A histidine sat in a loop of the target, a ParE-like toxin domain-containing protein from Enterobacterales, with an aspartate, a lysine and an arginine close by. The binder was an antibody Fv whose heavy chain gathered around this histidine, while its light chain met the target's helices and N-terminus. All structures and binding changes described here came from computer predictions, not from lab measurements.

The target sequence: MLIVTSHANENVINRSFSMLSEYYDGKKVYQVIKPKHYLSIHVSLRWRLLSKDKGHRWVLMTHERYNKQIKF

The starting binder: VH: EVQLVQSGAEVKKPGSSVKVSCKASGYSFTESVISWVRQAPGQGLEWMGEINLDIGRTYYAQKFQGRVTITADESTSTAYMELSSLRSEDTAVYYCARQDLYIGINGYYWGQGTLVTVSS VL: NFMLTQPHSVSESPGKTVTISCTRSSGNIGNSFVQWYQQRPGSAPTTVIYRNSHRASGVPDRFSGSIDSSSNSASLTISGLKTEDEADYYCQSHGLSSVPMVFGGGTKLTVL

The two are predicted to dock like this:
Amino acid sequence: MLIVTSHANENVINRSFSMLSEYYDGKKVYQVIKPKHYLSIHVSLRWRLLSKDKGHRWVLMTHERYNKQIKF
Amino acid sequence: EVQLVQSGAEVKKPGSSVKVSCKASGYSFTESVISWVRQAPGQGLEWMGEINLDIGRTYYAQKFQGRVTITADESTSTAYMELSSLRSEDTAVYYCARQDLYIGINGYYWGQGTLVTVSS
Amino acid sequence: NFMLTQPHSVSESPGKTVTISCTRSSGNIGNSFVQWYQQRPGSAPTTVIYRNSHRASGVPDRFSGSIDSSSNSASLTISGLKTEDEADYYCQSHGLSSVPMVFGGGTKLTVL
């Protein structure tokens, strides 16, 4: 599931979903973020996808917000 | 083999509550989402809410907010759905459905359903 | 905040092909995953298609799923229809917010 909590344009949303489709197809487009073992996908310079639940829900956010969220 | 076994049918009076159980078998209870879906006689499927067991969060459909409570007991691998202030229109089959959090998992696994009849 | 609209019923003869549509009222259906469930009378639903076009384990390849972004719809196609395919079929998708399962109204398939 893709959740958008920031003002992302349509191109960013489309790219995010394309990368999530690859993720669910079994491609390793993600990184594991220690110590909490969150999943992360680099969408672009300014945009990240973060999953705190092993890929069930993905939150699209700015890199700035992402840096705060990975600490929790 | 993943299986979801639900508690038996119940007959309830208006104004009472019902608590349906859903026992999961398998290794990954805490790596799953348990959803609750109901189906009134002759009607379609209606999502009520879910519990994400990995992060311990619950989500409820707005229609049921304040009447439904979804919980889980990890020690027994059992999820629960409690619906309060029952009305006759709550007569339905209540299903639990499980989605694993793994990459490549094939949709949802469904319990057998629990008939709840609300009559005066 | 969206609805999934399915035809109430469809019918077709054995050996023929049927397509059941699922139209999304708002938001781009291409930015979601669509599941299809089969429900025989008196039984729990079972998954037929997940993530738009993937068949669940044990589902014959005469069942297929697709997305059409121009009509903002998903389709379940069943070729070589058999009498055992007679069932209710539900599409399901997720929202961009906290509502993970939005169901279509269901389609009764009759095999005549």
């Amino acid at each position: 599931m893709l959740i958008v909590t920031s003002h992302a344009n349509e191109n960013v949303i489309n790219r995010s979903f394309s990368m999530l489709s690859e993720y669910y197809d079994g491609k390793k487009v993600y990184q594991v973020i220690k110590p909490k073992h969150y999943l992360s996908i680099h969408v672009s310079l300014r945009w990240r996808l973060l999953s705190k639940d092993k890929g069930h829900r993905w939150v699209l956010m700015t890199h700035e917000r992402y840096n705060k969220q990975i600490k929790f | 083999e993943v299986q979801l076994v639900q508690s038996g049918a119940e007959v309830k009076k208006p104004g009472s509550s019902v608590k349906v159980s859903c026992k999961a078998s398998g290794y990954s209870f805490t790596e799953s989402v348990i959803s609750w879906v109901r189906q009134a006689p002759g009607q379609g499927l209606e999502w009520m809410g879910e519990i994400n067991l990995d992060i311990g969060r619950t989500y409820y459909a707005q229609k049921f907010q304040g009447r439904v409570t979804i919980t889980a007991d990890e020690s027994t691998s059992t999820a629960y759905m409690e619906l309060s202030s029952l009305r006759s229109e709550d007569t339905a089959v209540y299903y639990c459905a499980r989605q694993d959090l793994y990459i490549g998992i094939n949709g949802y696994y469904w319990g057998q359903g629990t008939l709840v009849t609300v009559s005066s | 905040n969206f609805m999934l609209t399915q035809p109430h019923s469809v019918s077709e003869s054995p050996g023929k092909t049927v397509t059941i549509s699922c139209t999304r009222s708002s938001g781009n259906i291409g930015n979601s995953f669509v599941q299809w469930y089969q429900q025989r009378p008196g039984s729990a639903p079972t998954t037929v298609i997940y993530r738009n076009s993937h068949r669940a384990s044990g589902v014959p390849d005469r069942f297929s799923g697709s997305i059409d972004s121009s009509s903002n719809s998903a389709s379940l196609t069943i070729s070589g229809l058999k009498t055992e395919d007679e069932a209710d079929y539900y599409c399901q998708s997720h929202g961009l917010s906290s509502v993970p399962m939005v169901f279509g109204g269901g389609t009764k398939l009759t095999v005549l």

Binder residues carry H: for the heavy chain or L: for the light chain, and target residues have no prefix, so that histidine is simply H56. Numbering runs sequentially along each chain and follows no antibody scheme. Each candidate was built from, and compared with, the best design so far.

The first candidate carried L:H54K, and predicted affinity held as a result. In CDR-L2, the binder's histidine had only grazed D25, whereas the lysine formed a salt bridge with it. An ion pair can cost about as much in lost hydration as it returns in attraction, which may be why it earned nothing here. The starting design stayed in place.

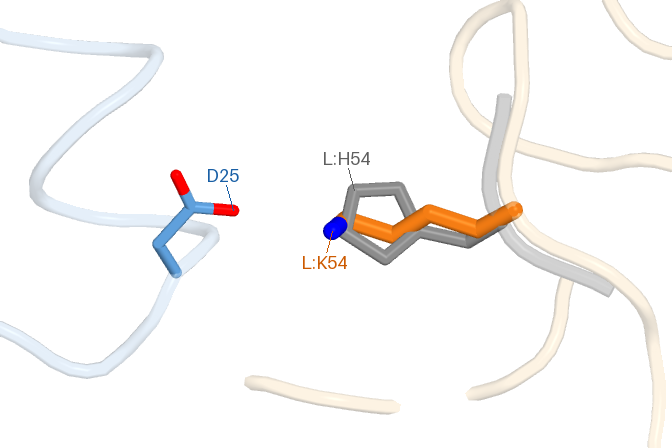
L:H54K beside D25, with the old side chain in gray, the new one in orange and the target residue in blue. Each close-up shows one of several predicted models, with close polar atoms joined by dashes; the description keeps to bonds found in a majority of the models.

Our calculations indicated that H:Y108N disfavored complex formation with the target. This CDR-H3 tyrosine had made only a glancing contact with H56, yet with asparagine the binder could not be placed reliably. So light a contact did not explain the loss, though the ring may have helped support the loop. The tyrosine stayed.

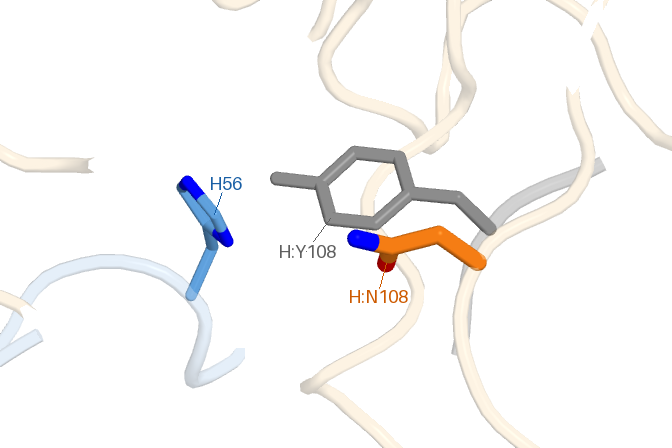
H:Y108N, shown with target residue H56.

Next came H:Q99N, and binding held steady, per the model. The shorter amide in CDR-H3 gave up the glutamine's hydrogen bond to H56 and scarcely reached that residue. Nearby, R57 lost its salt bridge with H:E50 and gained a hydrogen bond from H:Y59. The glutamine's hydrogen bond thus appeared dispensable, but the replacement was not kept.

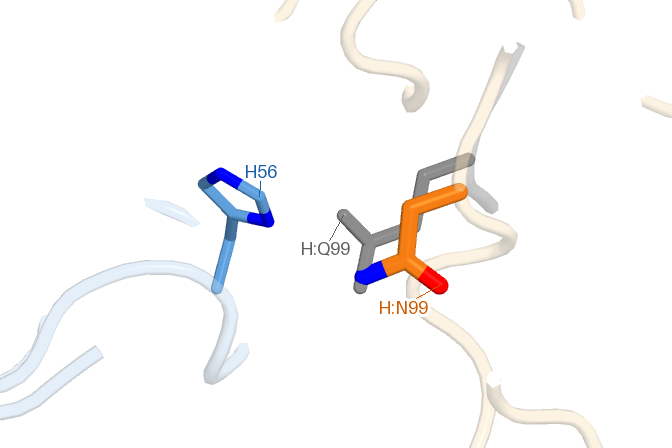
H:Q99N, shown with target residue H56.

For this binder, L:M101I was predicted to help binding. The CDR-L3 methionine had made no consistent contact with the target, while the isoleucine brushed M1, and H:I105 also came to rest against M1. The branched, less flexible side chain may have helped organize the surface around the target's N-terminus. This became the best design so far.

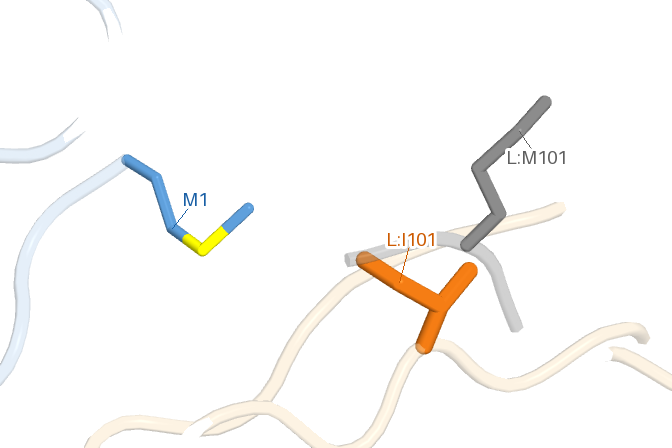
L:M101I, shown with target residue M1.

The thing to know about H:L101N is that it weakened the modelled interaction with the target. The CDR-H3 leucine had lain against H56, and with asparagine the binder's position became uncertain. The two side chains are similar in shape but differ in polarity, suggesting that the histidine ring preferred a nonpolar neighbor here. The leucine was retained.

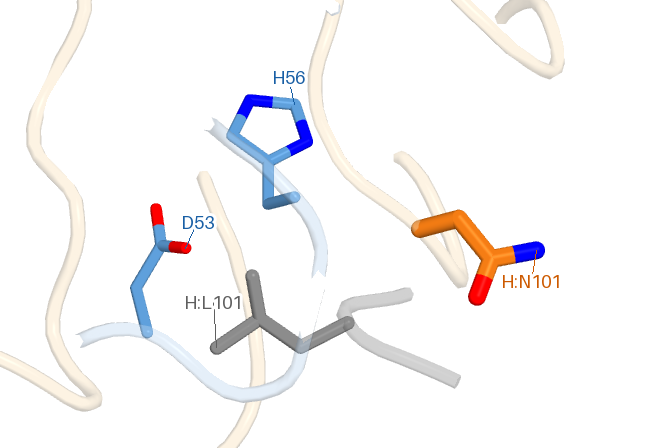
H:L101N near D53 and H56, with the variant laid onto the earlier design's pose.

As a result of H:E31D and H:I103S together, predicted affinity fell sharply. In the best design so far, H:E31 had lightly touched K54 and H:I103 had done the same at Y24. The candidate gave no dependable arrangement of the complex. Shortening the acid or removing hydrophobic bulk from CDR-H3 could each have contributed, and both replacements were dropped.

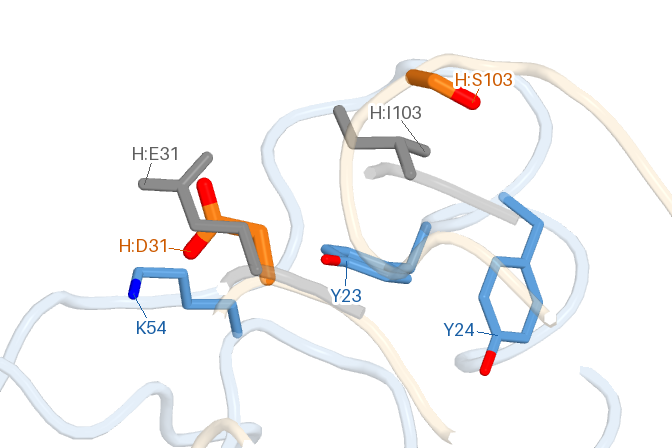
H:I103S and H:E31D with Y23, Y24 and K54, the variant overlaid on the earlier design's pose.

The calculations indicated that L:H94N favored complex formation. Histidine and asparagine both sat against M1 from this CDR-L3 position, so the contacts alone did not account for the gain. One possibility is that a smaller, neutral polar group fitted more comfortably beside the N-terminus. The replacement was carried forward along with L:M101I.

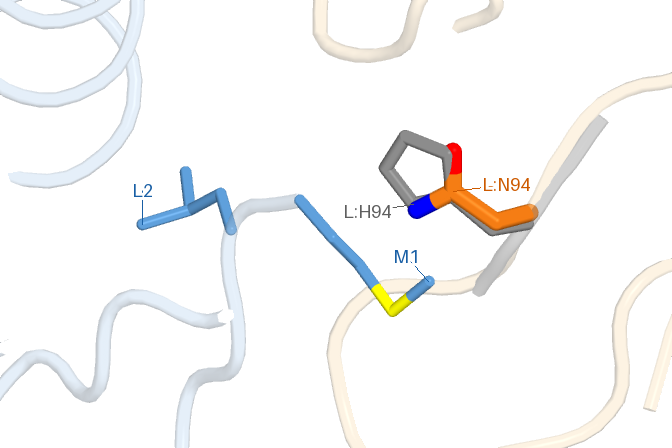
L:H94N, shown with target residues M1 and L2.

Next came H:Q99Y, and binding dropped steeply, per the model. By this stage the glutamine only skimmed H56, and with tyrosine no trustworthy binding geometry emerged. Since the smaller asparagine had been tolerated, the likeliest reading was a lack of room for an aromatic ring. The glutamine stayed.

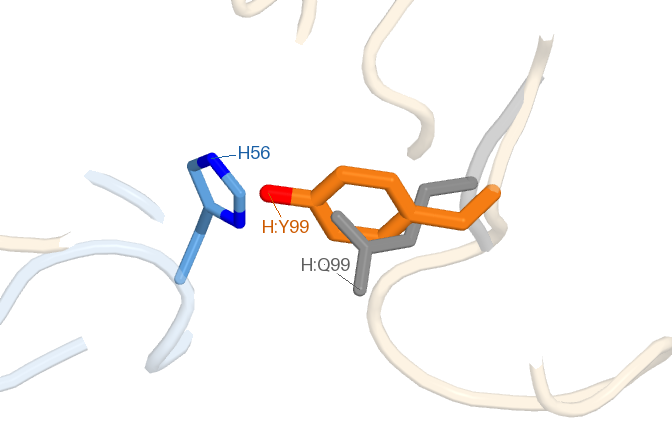
H:Q99Y near H56, with the variant laid onto the earlier design's pose.

For this binder, the pairing of L:G30R and L:S32G was predicted to hinder binding severely. Both original CDR-L1 residues had been in marginal contact with F17, and the altered binder could not be positioned with any certainty. Removing one glycine and adding another can change a loop's preferred shape, and arginine adds bulk and charge. These effects could not be separated, and neither replacement was kept.

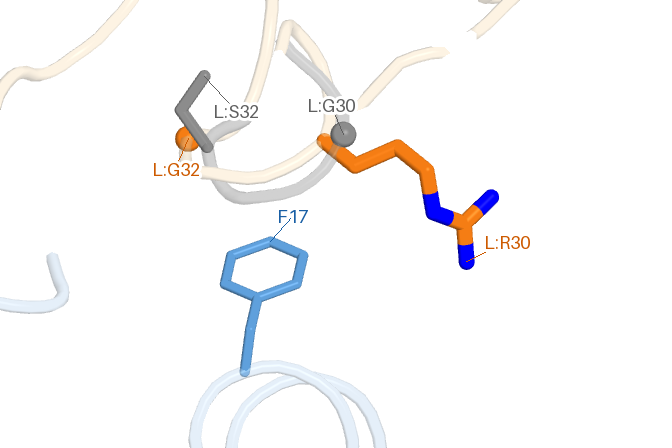
L:G30R and L:S32G near F17, the variant overlaid on the earlier design's pose.

The thing to know about L:N31W is that it strengthened the predicted interaction. The CDR-L1 asparagine had rested on I13 and hydrogen-bonded to N14. Tryptophan preserved both contacts and extended along the helix to E10. Its indole combines a broad flat face with a hydrogen bond donor, so it plausibly covered more helix without sacrificing the polar link. This became the best design so far.

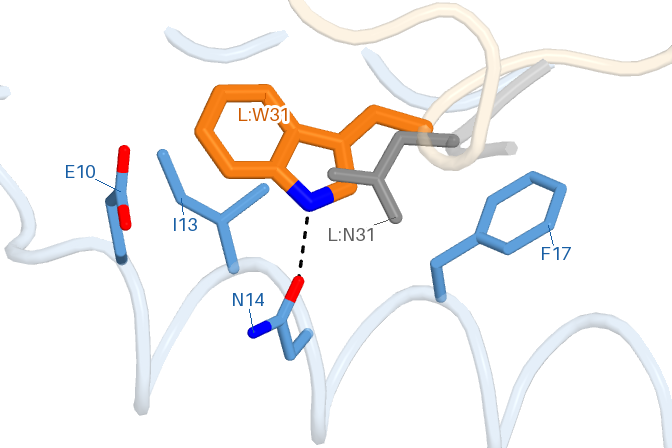
L:N31W, shown with target residues E10, I13, N14 and F17.

As a result of L:F33S and L:L96N, computed affinity decreased greatly. L:F33 had nestled among F17, S21 and Y24, while L:L96 had leaned on L2 and V4 and shared a backbone hydrogen bond with V4. With polar residues at both sites, the model found no convincing complex. Lost hydrophobic contact was a likely cause, though the share due to each replacement was unknown. Both were set aside.

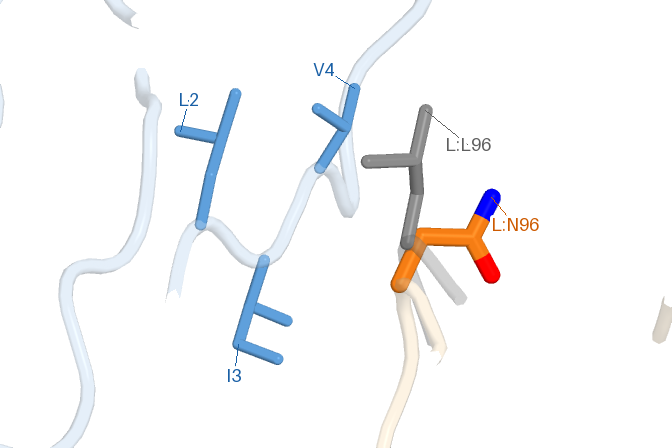
L:L96N with L2, I3 and V4, the variant laid onto the earlier design's pose.

Our calculations indicated that L:N94I strongly disfavored complex formation. Isoleucine still met M1, as asparagine had, but over in the heavy chain H:I103 lost its contacts with Y23 and Y24. Histidine, asparagine and isoleucine had now all reached M1 with different results, so touching it was evidently not enough. A branched, nonpolar side chain here may have disturbed the neighboring loops. The asparagine stayed.

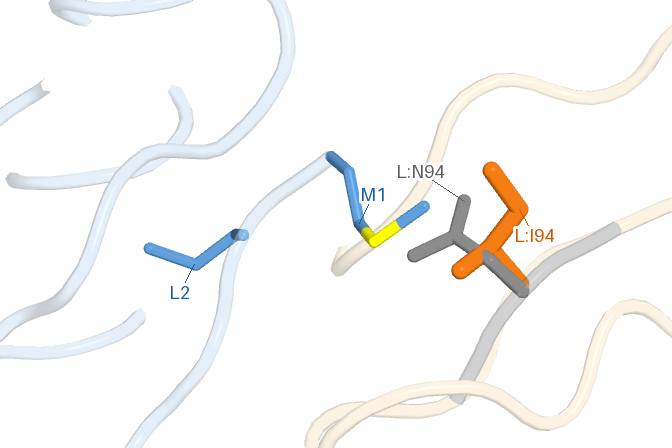
L:N94I, shown with target residues M1 and L2.

Next came H:Y59F, and modelled binding remained about level. With or without its hydroxyl, this CDR-H2 ring lay against R57, which suggested that the hydroxyl added little. Elsewhere, H:Y102 picked up a contact with K54 while H:I103 let go of Y23. The best design so far kept its tyrosine.

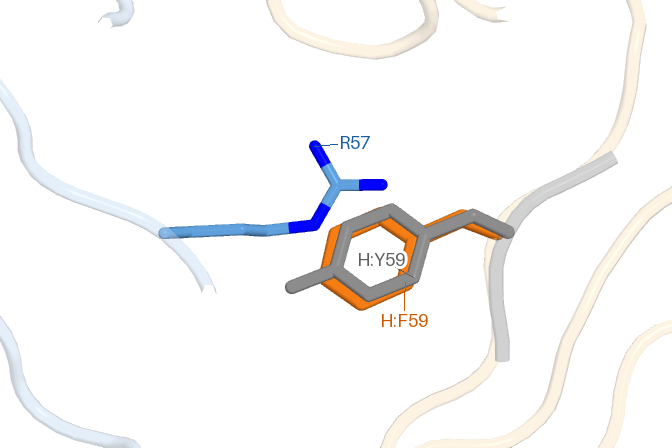
H:Y59F, shown with target residue R57.

For this binder, H:L101K was a major hindrance to predicted binding. Where leucine had pressed against H56, lysine hardly reached it, and the binder shifted on the target. H56 left H:V33 for H:D54 and H:I55, gaining a hydrogen bond to the aspartate. Meanwhile H:N52 lost its hydrogen bond to D53, and H:D54 no longer rested on K54. Together with the asparagine result, this pointed to a need for a nonpolar side chain, and the leucine remained.

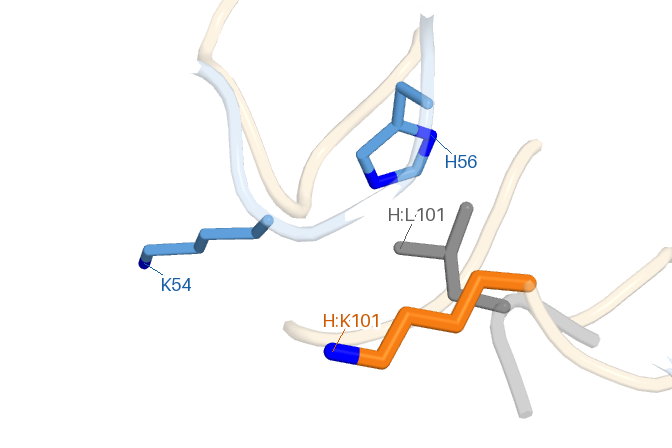
H:L101K with K54 and H56, the old binder laid onto the new pose.

The thing to know about H:G104P combined with L:I101M is that the pair strengthened the computed interaction. In CDR-H3, the glycine had formed a backbone hydrogen bond with Y24. Proline, which has no backbone NH to donate, settled against D25, and H:I105 took over the backbone bond to Y24. H:I103 traded Y24 for G26, and H:N52 moved its hydrogen bond to the backbone of D53.

In the light chain, the return to methionine gave up a faint contact with M1. Isoleucine had been favored there earlier, so a stiffer, repositioned CDR-H3 was a tempting explanation, but the proline was never tested alone and the gain belonged to the pair. Both replacements were carried forward.

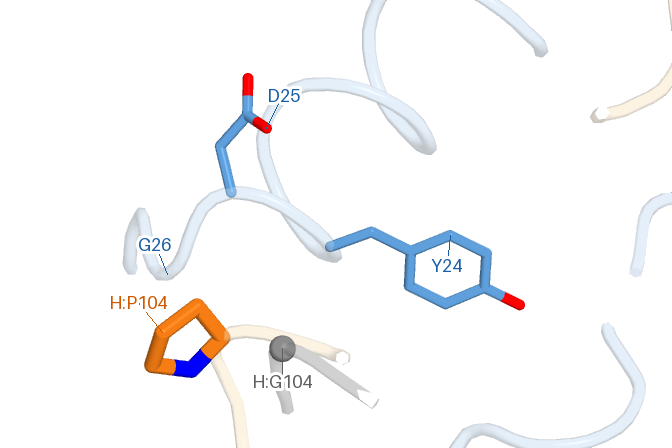
H:G104P, shown with target residues Y24, D25 and G26.

As a result of L:S32D and L:N94D, expected affinity fell a long way. The serine had just reached F17 and the asparagine had sat against M1, but with both aspartates the placement of the binder was unreliable. Negative charge beside these nonpolar side chains may have been costly to strip of water, although either replacement could have been responsible. Neither was kept.

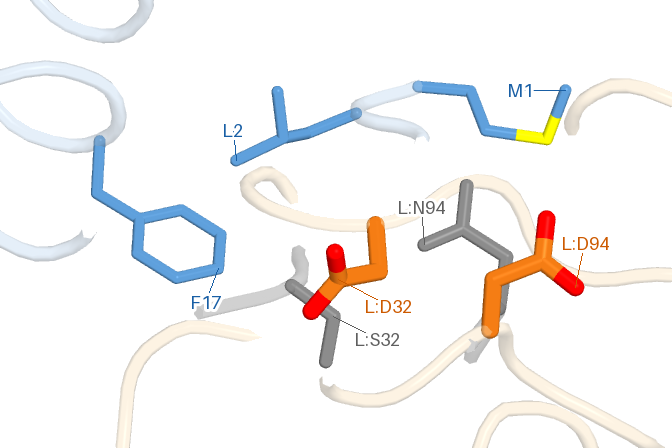
L:N94D and L:S32D, shown with target residues M1, L2 and F17.

The best design overall was the candidate that brought in H:G104P and L:I101M. Because the latter restored the original methionine, it differed from the start by L:H94N, L:N31W and H:G104P. Its predicted binding was far better than that of the starting design, and its interface was modelled with confidence.

Its sequence: VH: EVQLVQSGAEVKKPGSSVKVSCKASGYSFTESVISWVRQAPGQGLEWMGEINLDIGRTYYAQKFQGRVTITADESTSTAYMELSSLRSEDTAVYYCARQDLYIPINGYYWGQGTLVTVSS VL: NFMLTQPHSVSESPGKTVTISCTRSSGNIGWSFVQWYQQRPGSAPTTVIYRNSHRASGVPDRFSGSIDSSSNSASLTISGLKTEDEADYYCQSNGLSSVPMVFGGGTKLTVL

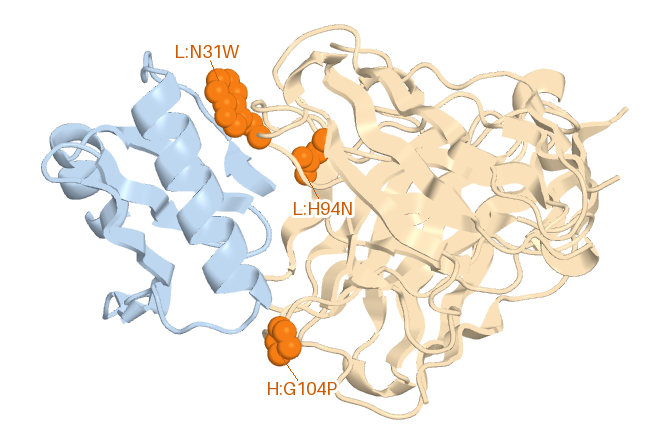
The whole final complex, with the target in pale blue, the binder in pale orange and the side chains that differ from the start as orange spheres.

Around H56, the predictions favored nonpolar contact from H:L101 and H:V33, bordered by polar partners: H:E50 for H56 and R57, and H:N52 for the backbone of D53. Either tyrosine or phenylalanine served at H:59 against R57. Along the helices they favored aromatics, with L:W31 spanning E10, I13 and N14, and L:F33 meeting F17, S21 and Y24. The stretch from Y23 to G26 was held by H:I103, H:P104 and H:I105, with L:R51 pairing with D25. At the N-terminus, the preferred design placed a small neutral amide at L:94 beside M1 and a leucine at L:96 along V4. Of these preferences, those at H:101, L:31 and L:94 had the firmest support, since single replacements changed the outcome there.

The predictions argued against polar or charged residues at H:101, a bulky ring at H:99, isoleucine at L:94 and trading the H:Y108 ring for a small amide. Less directly, the paired replacements warned against making H:I103, L:F33 or L:L96 polar, moving the glycine within CDR-L1, or bringing acids up to F17 and M1.